# Substitutions in a minibinder against a bacterial DUF1893 domain-containing protein

Target, a bacterial DUF1893 domain-containing protein: MLNPDFTRYSLALVQGDKIIFSSQRRGLRPLWDCLQNYRQTKERFILHDKVIGLAAERLVVYSGIIAEIQTLLISQPAKKFLYENNIKVEAEKTVANILTQDMRSICHGEIIALNIADPDEFSQKIMMMFEVSKFNYKLDDREV

Starting design, an 89-residue minibinder: MDLSGMSSDEKLRAIGRYLVNVEGISDADEFRDKYFAEVEKYLGDELSLEKLGDVGLALQFIDEDEFAKAPSEYLESFLVKLIAMLRAQ

Predicted complex (target, then binder):
Amino acid sequence: MLNPDFTRYSLALVQGDKIIFSSQRRGLRPLWDCLQNYRQTKERFILHDKVIGLAAERLVVYSGIIAEIQTLLISQPAKKFLYENNIKVEAEKTVANILTQDMRSICHGEIIALNIADPDEFSQKIMMMFEVSKFNYKLDDREV
Amino acid sequence: MDLSGMSSDEKLRAIGRYLVNVEGISDADEFRDKYFAEVEKYLGDELSLEKLGDVGLALQFIDEDEFAKAPSEYLESFLVKLIAMLRAQ
Repeated sequence: MLNPDFTRYSLALVQGDKIIFSSQRRGLRPLWDCLQNYRQTKERFILHDKVIGLAAERLVVYSGIIAEIQTLLISQPAKKFLYENNIKVEAEKTVANILTQDMRSICHGEIIALNIADPDEFSQKIMMMFEVSKFNYKLDDREV
Repeated sequence: MDLSGMSSDEKLRAIGRYLVNVEGISDADEFRDKYFAEVEKYLGDELSLEKLGDVGLALQFIDEDEFAKAPSEYLESFLVKLIAMLRAQ
């Protein structure tokens, strides 16, 4: 089993003993890109993700392609939610919540945005956020 | 930065442009933290909690590599879509 090496990445998708996707970037975009890239597979992977927050846990569960997460930092509610959804979690540190860590700028946003019980409604909101952040400057250069 | 007399939309644009074009921020992690803090500070009484939440969540999806390559161009595309999203609510 490949152990996480968070000196080399903040996020990696593991198939067997190989990393098939990795990123050093923070935020939800690398996770979203990873899960979308592999969304059609019937295989379930191990995810190495440095910090698992409230949005990330739902993205992982709804993707259906993750069997196990290995992380440095996770909240107690996230850990419980993942276990309830049959996702194994190995965490170096478990905290009451993530709100006071590296994600300060999104504290209020994440709480409000994730007050959505319906999985389809959550997924639609995430798609909207992805569309807002999507950029192809070759197509947009003339719109400046 | 003087935002007096601006609409909410104008403030959203002005804050982003100041951070990218005046302060020269090209790192997405730094931009998202500072942008949300300034939006909350100057627009916290003008935007609903839902809209503030949507701003924060949208910032989490910024493409860090594309932002760093062309911060001003990325910002302008992001602002157009962000404002359109907030108006649609």

The site centers on a hydrophobic patch of target Leu28, Trp32, Ile126, Met129 and Phe130, which receives binder Phe61. Around it, target Arg25, Arg26, Arg29 and Lys125 pair with acidic binder residues. The binder's second helix meets target His108, and its fifth lies along the target from Met128 to Phe135.

All structures and binding outcomes here are computed predictions rather than measurements. Each variant makes substitutions in the working design, the best binder so far, and is compared with it.

## Phenylalanine 36 to tryptophan and leucine 49 to glutamate

This pair makes a far poorer predicted binder. In the starting design, Phe36 rests against target His108 and Leu49 grazes target Ile112, but the variant cannot be placed reliably. Either the larger ring or the new charge beside a hydrophobic residue could be responsible.

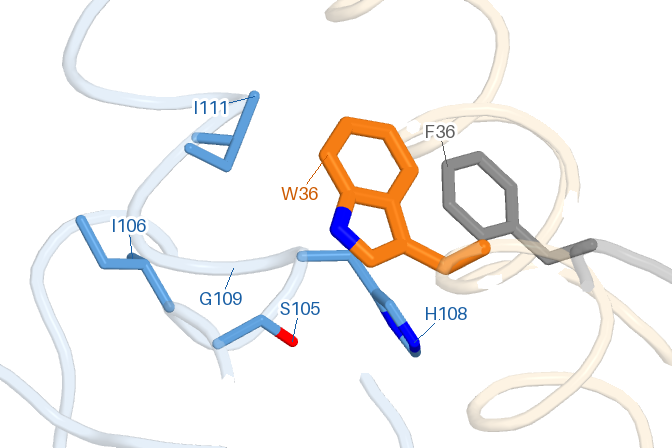
Phenylalanine 36 to tryptophan near target Ile106 and His108, with the old side chain gray, the new one orange and target residues blue. Each close-up shows one of several predicted models, with close polar atoms joined by dashes; the text counts only contacts that most of the models share.

## Phenylalanine 36 to glutamine and leucine 57 to isoleucine

Predicted affinity is higher, and both substitutions enter the working design. The binder shifts: position 36 moves from target His108 to Ile106, while position 57, in the third helix, keeps target Met129 and trades Lys125 for Glu110 and Leu114.

Binder Glu40 gains packing against target Arg104 and hydrogen bonds to Ser105. Binder Glu64 loses its hydrogen bond to the target Arg26 backbone, and Asp65 its salt bridge to target Arg25. A slimmer side chain at 36 and a β-branched one at 57 may seat the helices better, though their effects cannot be separated.

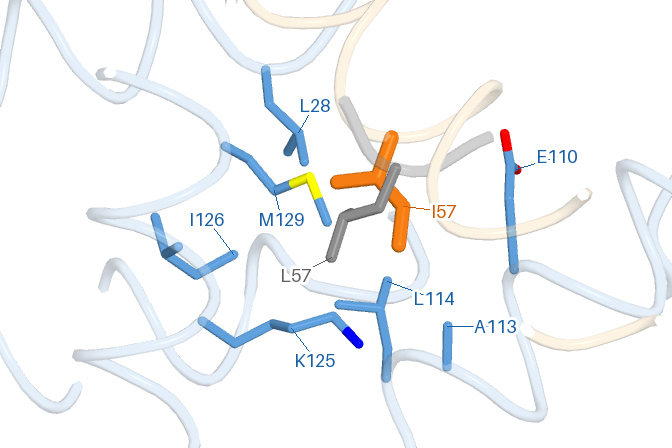
Leucine 57 to isoleucine among target Glu110, Leu114, Lys125 and Met129.

## Aspartate 27 to threonine

The calculation favors this substitution, and it is carried forward. Neither side chain at this loop position holds a contact with the target, but binder Asp65 regains its salt bridge to target Arg25. The benefit is probably indirect, perhaps through the loop's shape or charge.

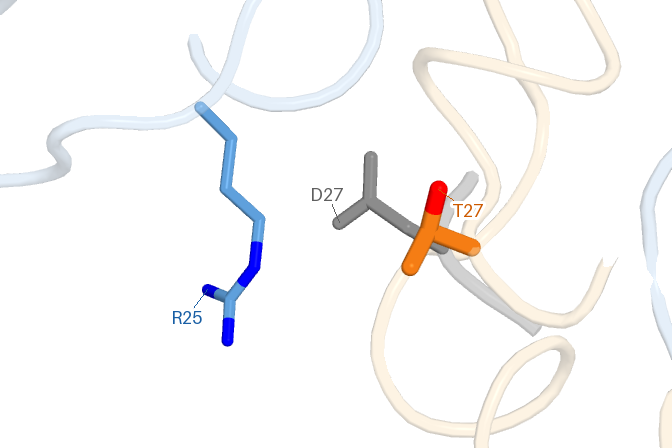
Aspartate 27 to threonine, shown with target Arg25.

## Arginine 13 to lysine and isoleucine 57 to leucine

The variant is a poorer predicted binder and is set aside. Position 13, in the first helix, has no lasting target contact in either form. Leu57 keeps target Met129 but exchanges Glu110 and Leu114 for Ile112, and binder Glu40 loses a hydrogen bond to target Ser105. This suggests that isoleucine fits better, although the lysine may also contribute.

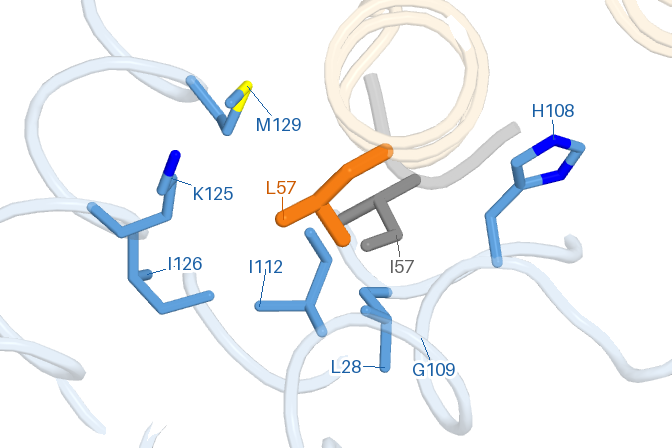
Isoleucine 57 to leucine near target Ile112, Lys125 and Met129.

## Glutamate 73 to glutamine

Predicted affinity is much lower. Both side chains lie against target Phe135 from the fifth helix, so little changes locally. Elsewhere, binder Gln36 and Glu40 come away from target Ile106, and Glu40 loses a hydrogen bond to target Ser105. The substitution may alter how the whole binder sits.

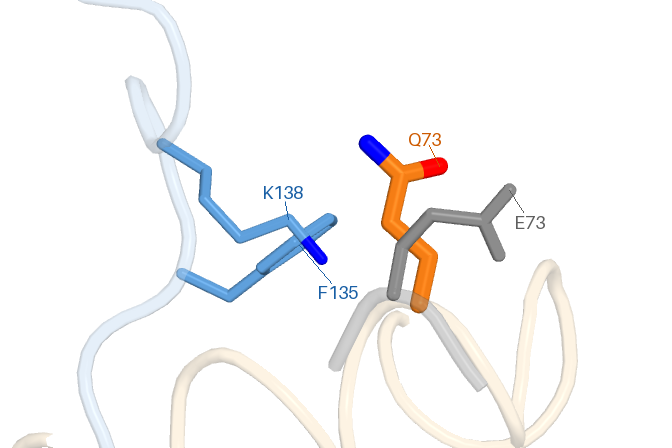
Glutamate 73 to glutamine beside target Phe135 and Lys138.

## Glycine 53 to arginine

Arginine here is strongly disfavored by the calculation. Gly53, in the third helix, lightly brushes target Ile106, Gly109, Glu110 and Ala113. The variant has no dependable binding mode, plausibly because this close approach leaves no room for a long side chain.

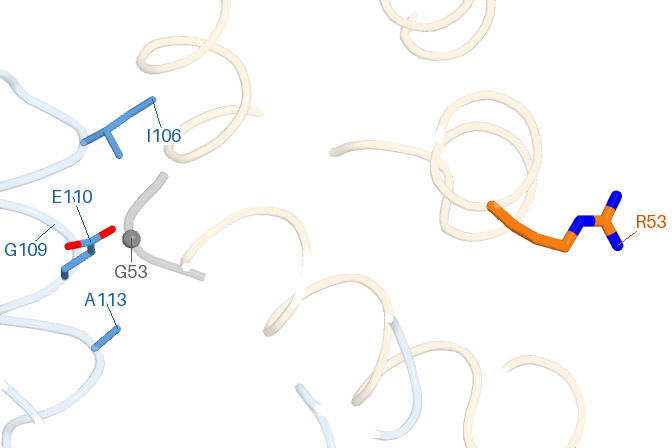
Glycine 53 to arginine, overlaid on the working design's pose, with target Ile106, Gly109, Glu110 and Ala113.

## Lysine 69 to serine

The result is a much poorer predicted binder. Lys69, in the fourth helix, makes no persistent target contact, yet with serine the arrangement of the complex becomes uncertain. The contacts do not explain this loss.

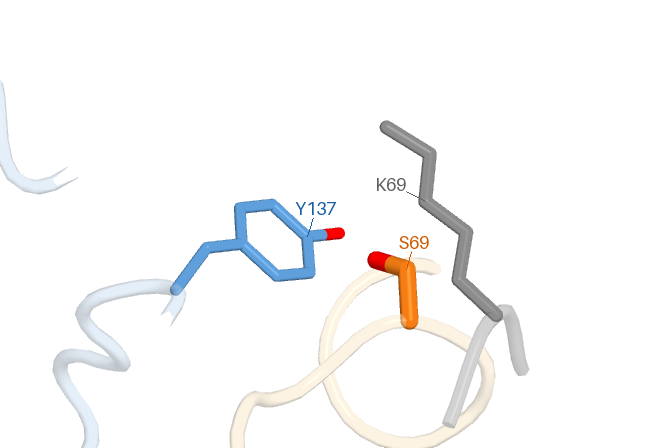
Lysine 69 to serine, overlaid on the working design's pose, with target Tyr137.

## Glutamate 73 to leucine

With leucine, predicted affinity falls sharply. Glu73 rests on target Phe135, a ring that might seem a good partner for leucine, but the variant finds no reliable placement. Since glutamine also fares badly, the negative charge may matter here, even without an evident salt bridge to the target.

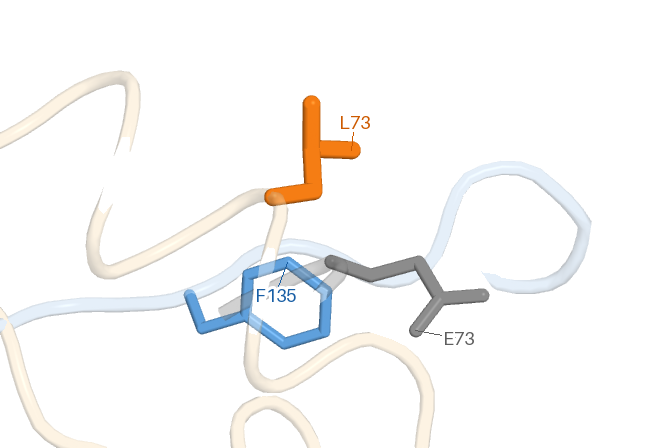
Glutamate 73 to leucine, overlaid on the working design's pose, with target Phe135.

## Aspartate 65 to glutamate

The calculation heavily disfavors this variant. Asp65, in the fourth helix, forms a salt bridge with target Arg25, whereas Glu65 finds no stable partner. Binder Gln36 and Glu40 also lose their packing against target Ile106, and Glu40 a hydrogen bond to target Ser105. The charge is unchanged, so the extra methylene probably misplaces the carboxylate.

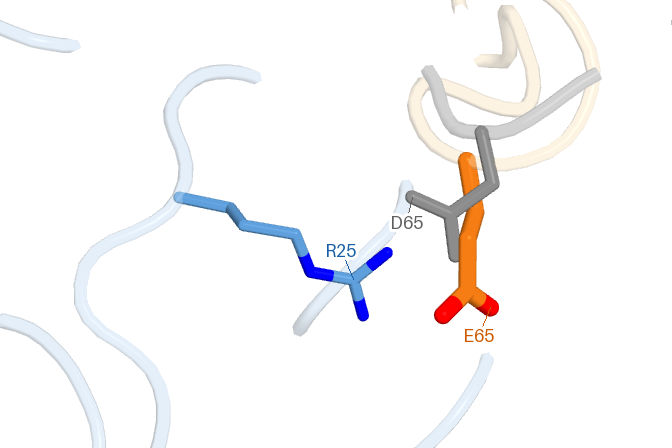
Aspartate 65 to glutamate, shown with target Arg25.

## Glutamine 60 to isoleucine

Predicted affinity is far lower. Gln60, at the end of the third helix, touches target Leu28 and makes main-chain hydrogen bonds with Leu28 and Arg29. Isoleucine keeps the packing but loses those bonds, and binder Asp65 parts from target Arg25. Branching close to the backbone may disturb the geometry that this pairing needs.

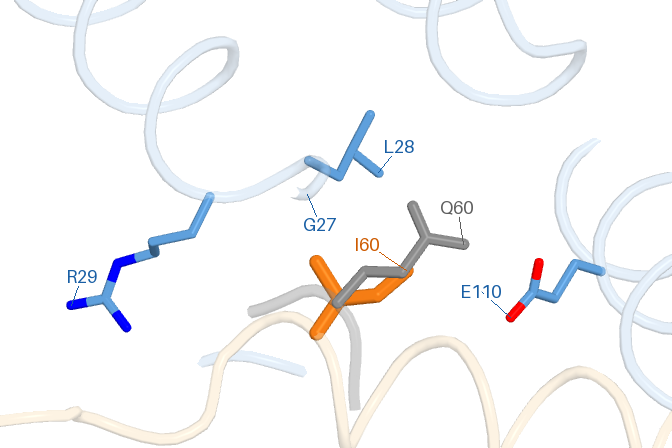
Glutamine 60 to isoleucine near target Gly27, Leu28, Arg29 and Glu110.

## Threonine 27 to aspartate and lysine 69 to serine

Together these give a far poorer predicted binder. Neither position steadily touches the target in the working design, so contacts do not explain why the variant cannot be placed with confidence. The outcome does agree with the earlier single substitutions, which favor threonine at 27 and lysine at 69.

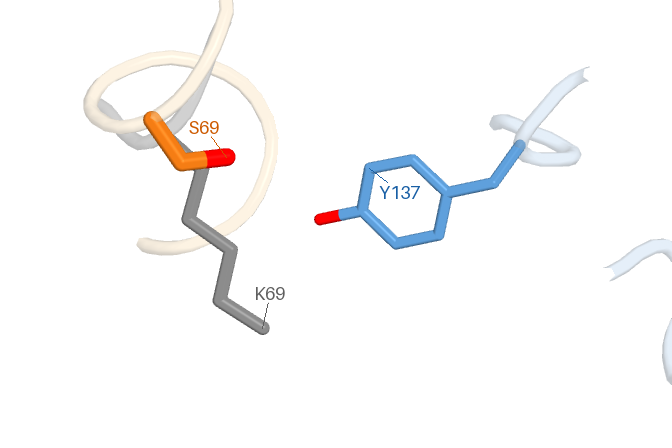
Lysine 69 to serine in this variant, overlaid on the working design's pose, with target Tyr137.

## Arginine 13 to lysine and serine 77 to aspartate

This combination is strongly disfavored by the calculation. Position 13 still has no regular target partner, and Asp77 lies against target Phe135 as serine does. Binder Phe78 gains contact with target Ser133, but Glu73 loses target Phe135 and Glu40 loses its packing against target Ile106. A carboxylate one helical turn from Glu73 may repel it, though neither substitution is tested alone.

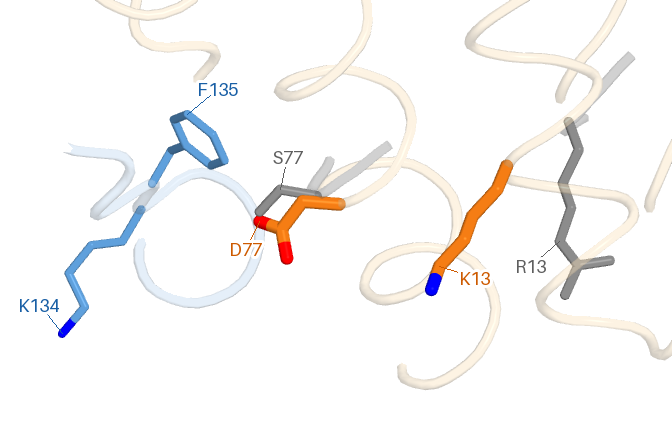
Serine 77 to aspartate and arginine 13 to lysine, shown with target Lys134 and Phe135.

## Lysine 69 to serine and serine 77 to aspartate

Predicted affinity drops steeply. In the working design Ser77 touches target Phe135 and Lys69 has no steady target partner, while the variant yields no trustworthy complex. Serine at 69 causes a large loss by itself, so this says little about aspartate at 77.

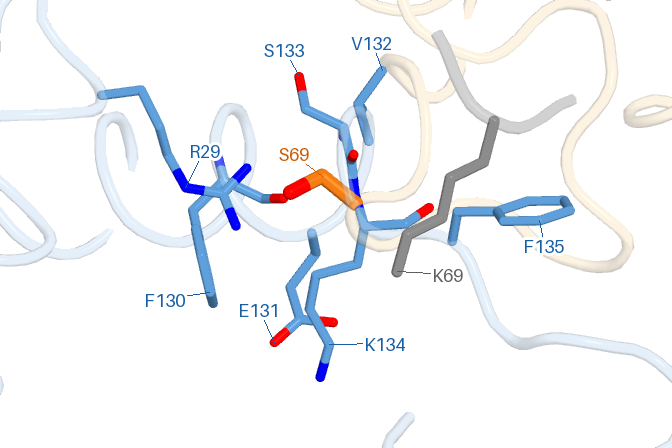
Lysine 69 to serine, overlaid on the working design's pose, with target Arg29 and Phe130 through Phe135.

## Phenylalanine 61 to isoleucine and lysine 81 to aspartate

The variant is a much poorer predicted binder. Phe61 reaches from a loop into the central hydrophobic patch, while Lys81 lies on target Val132 and hydrogen bonds to the backbone of Glu131 and Lys134. No clear binding mode remains. Isoleucine may underfill the patch, and aspartate cannot donate lysine's hydrogen bonds, so either could account for the loss.

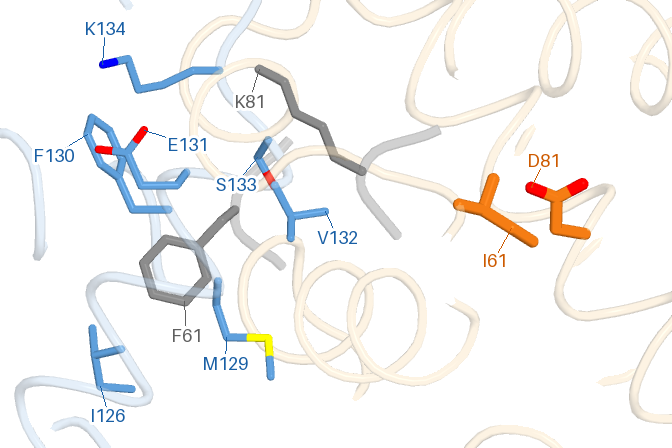
Phenylalanine 61 to isoleucine and lysine 81 to aspartate, overlaid on the working design's pose, with target Ile126 and Met129 through Lys134.

## Aspartate 33 to glutamate and isoleucine 62 to glutamate

The calculation disfavors this pair by a wide margin. Asp33, in the second helix, forms a salt bridge with target Arg26, and loop residue Ile62 skims target Arg29 and Ser133. The variant's position on the target is uncertain. A longer acid may spoil the salt bridge, or a charge at 62 may unsettle the loop carrying Phe61.

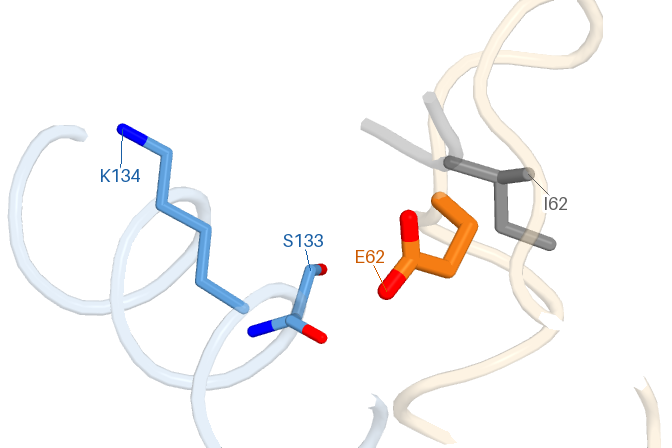
Isoleucine 62 to glutamate near target Ser133 and Lys134.

## Glutamine 60 to histidine and tyrosine 74 to phenylalanine

Predicted affinity is much lower for this pair. Gln60 bonds to the main chain of target Leu28 and Arg29, while Tyr74 touches target Phe135 and hydrogen bonds to the Ser133 backbone. The variant has no reliable placement. Phenylalanine lacks the hydroxyl that likely makes the Ser133 bond, and histidine may fit poorly at 60, but their shares are unknown.

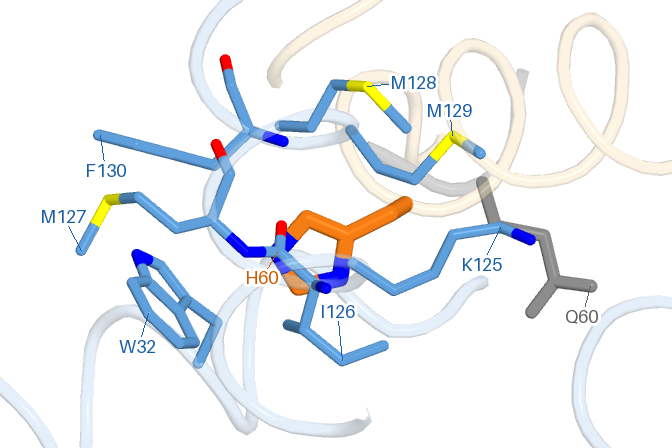
Glutamine 60 to histidine, overlaid on the working design's pose, with target Trp32 and Lys125 through Phe130.

## Phenylalanine 78 to methionine

Methionine makes a far poorer predicted binder. Phe78 sits against target Val132, and without it no convincing complex emerges. The rigid ring may brace the fifth helix in a way that a flexible side chain cannot.

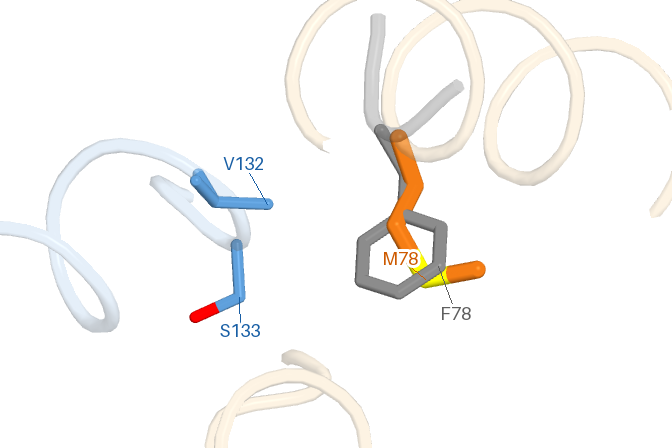
Phenylalanine 78 to methionine beside target Val132 and Ser133.

## Phenylalanine 61 to asparagine

This substitution is heavily disfavored by the calculation. Phe61 nestles among target Leu28, Arg29, Trp32, Ile126, Met129 and Phe130, with a backbone hydrogen bond to Arg29, whereas the variant cannot be positioned dependably. A small polar amide is probably a poor match for this largely nonpolar surface. The earlier variant with isoleucine here also fits a need for a large ring.

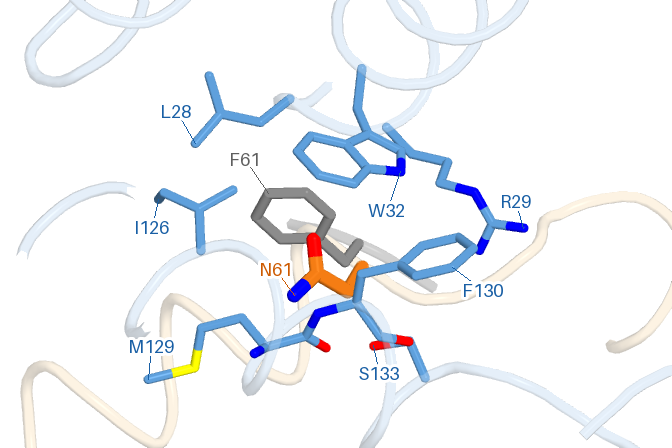
Phenylalanine 61 to asparagine, overlaid on the working design's pose, with target Leu28, Trp32, Ile126, Met129 and Phe130.

## The final design

The best predicted binder of the series differs from the start by aspartate 27 to threonine, phenylalanine 36 to glutamine and leucine 57 to isoleucine. Its interface is modelled with confidence.

Final sequence: MDLSGMSSDEKLRAIGRYLVNVEGISTADEFRDKYQAEVEKYLGDELSLEKLGDVGIALQFIDEDEFAKAPSEYLESFLVKLIAMLRAQ

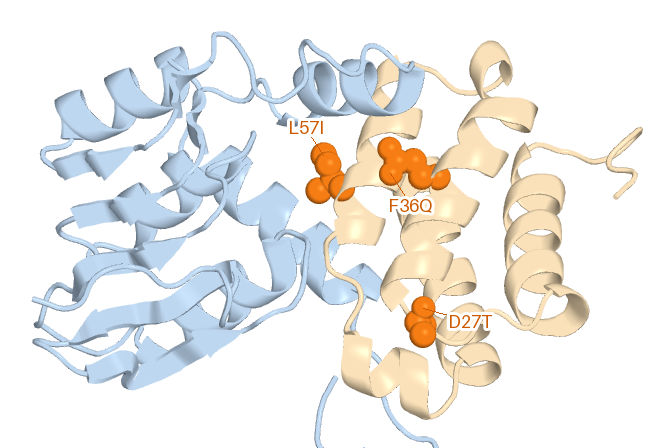
The whole final complex, with the target pale blue, the binder pale orange and side chains that differ from the start as orange spheres.

## What this target wants from a binder

At the center, the predictions favor a large aromatic side chain at binder position 61, with glutamine at 60 preserving the main-chain pairing to target Leu28 and Arg29. Gln36 and Ile57 are favored as a pair, in a pose that lets Glu40 hydrogen bond to target Ser105. Glycine suits the close approach at 53.

Around that center, the favored design meets basic residues with acids: binder Asp29 and Asp33 face target Arg26, Glu64 and Asp65 face target Arg25, Asp63 faces target Arg29, and Glu50 and Asp54 face target Lys125. Against target Val132 through Phe135, single substitutions support keeping binder Glu73 and Phe78. Binder Tyr74 and Lys81 donate hydrogen bonds to the backbone there, though neither is tested alone.

The predictions disfavor a small polar residue at 61, a long one at 53, β-branching at 60, a neutral one at 73, a flexible one at 78 and a longer acid at 65. They also favor keeping Thr27 and Lys69, so a position without target contacts should not be assumed free to change.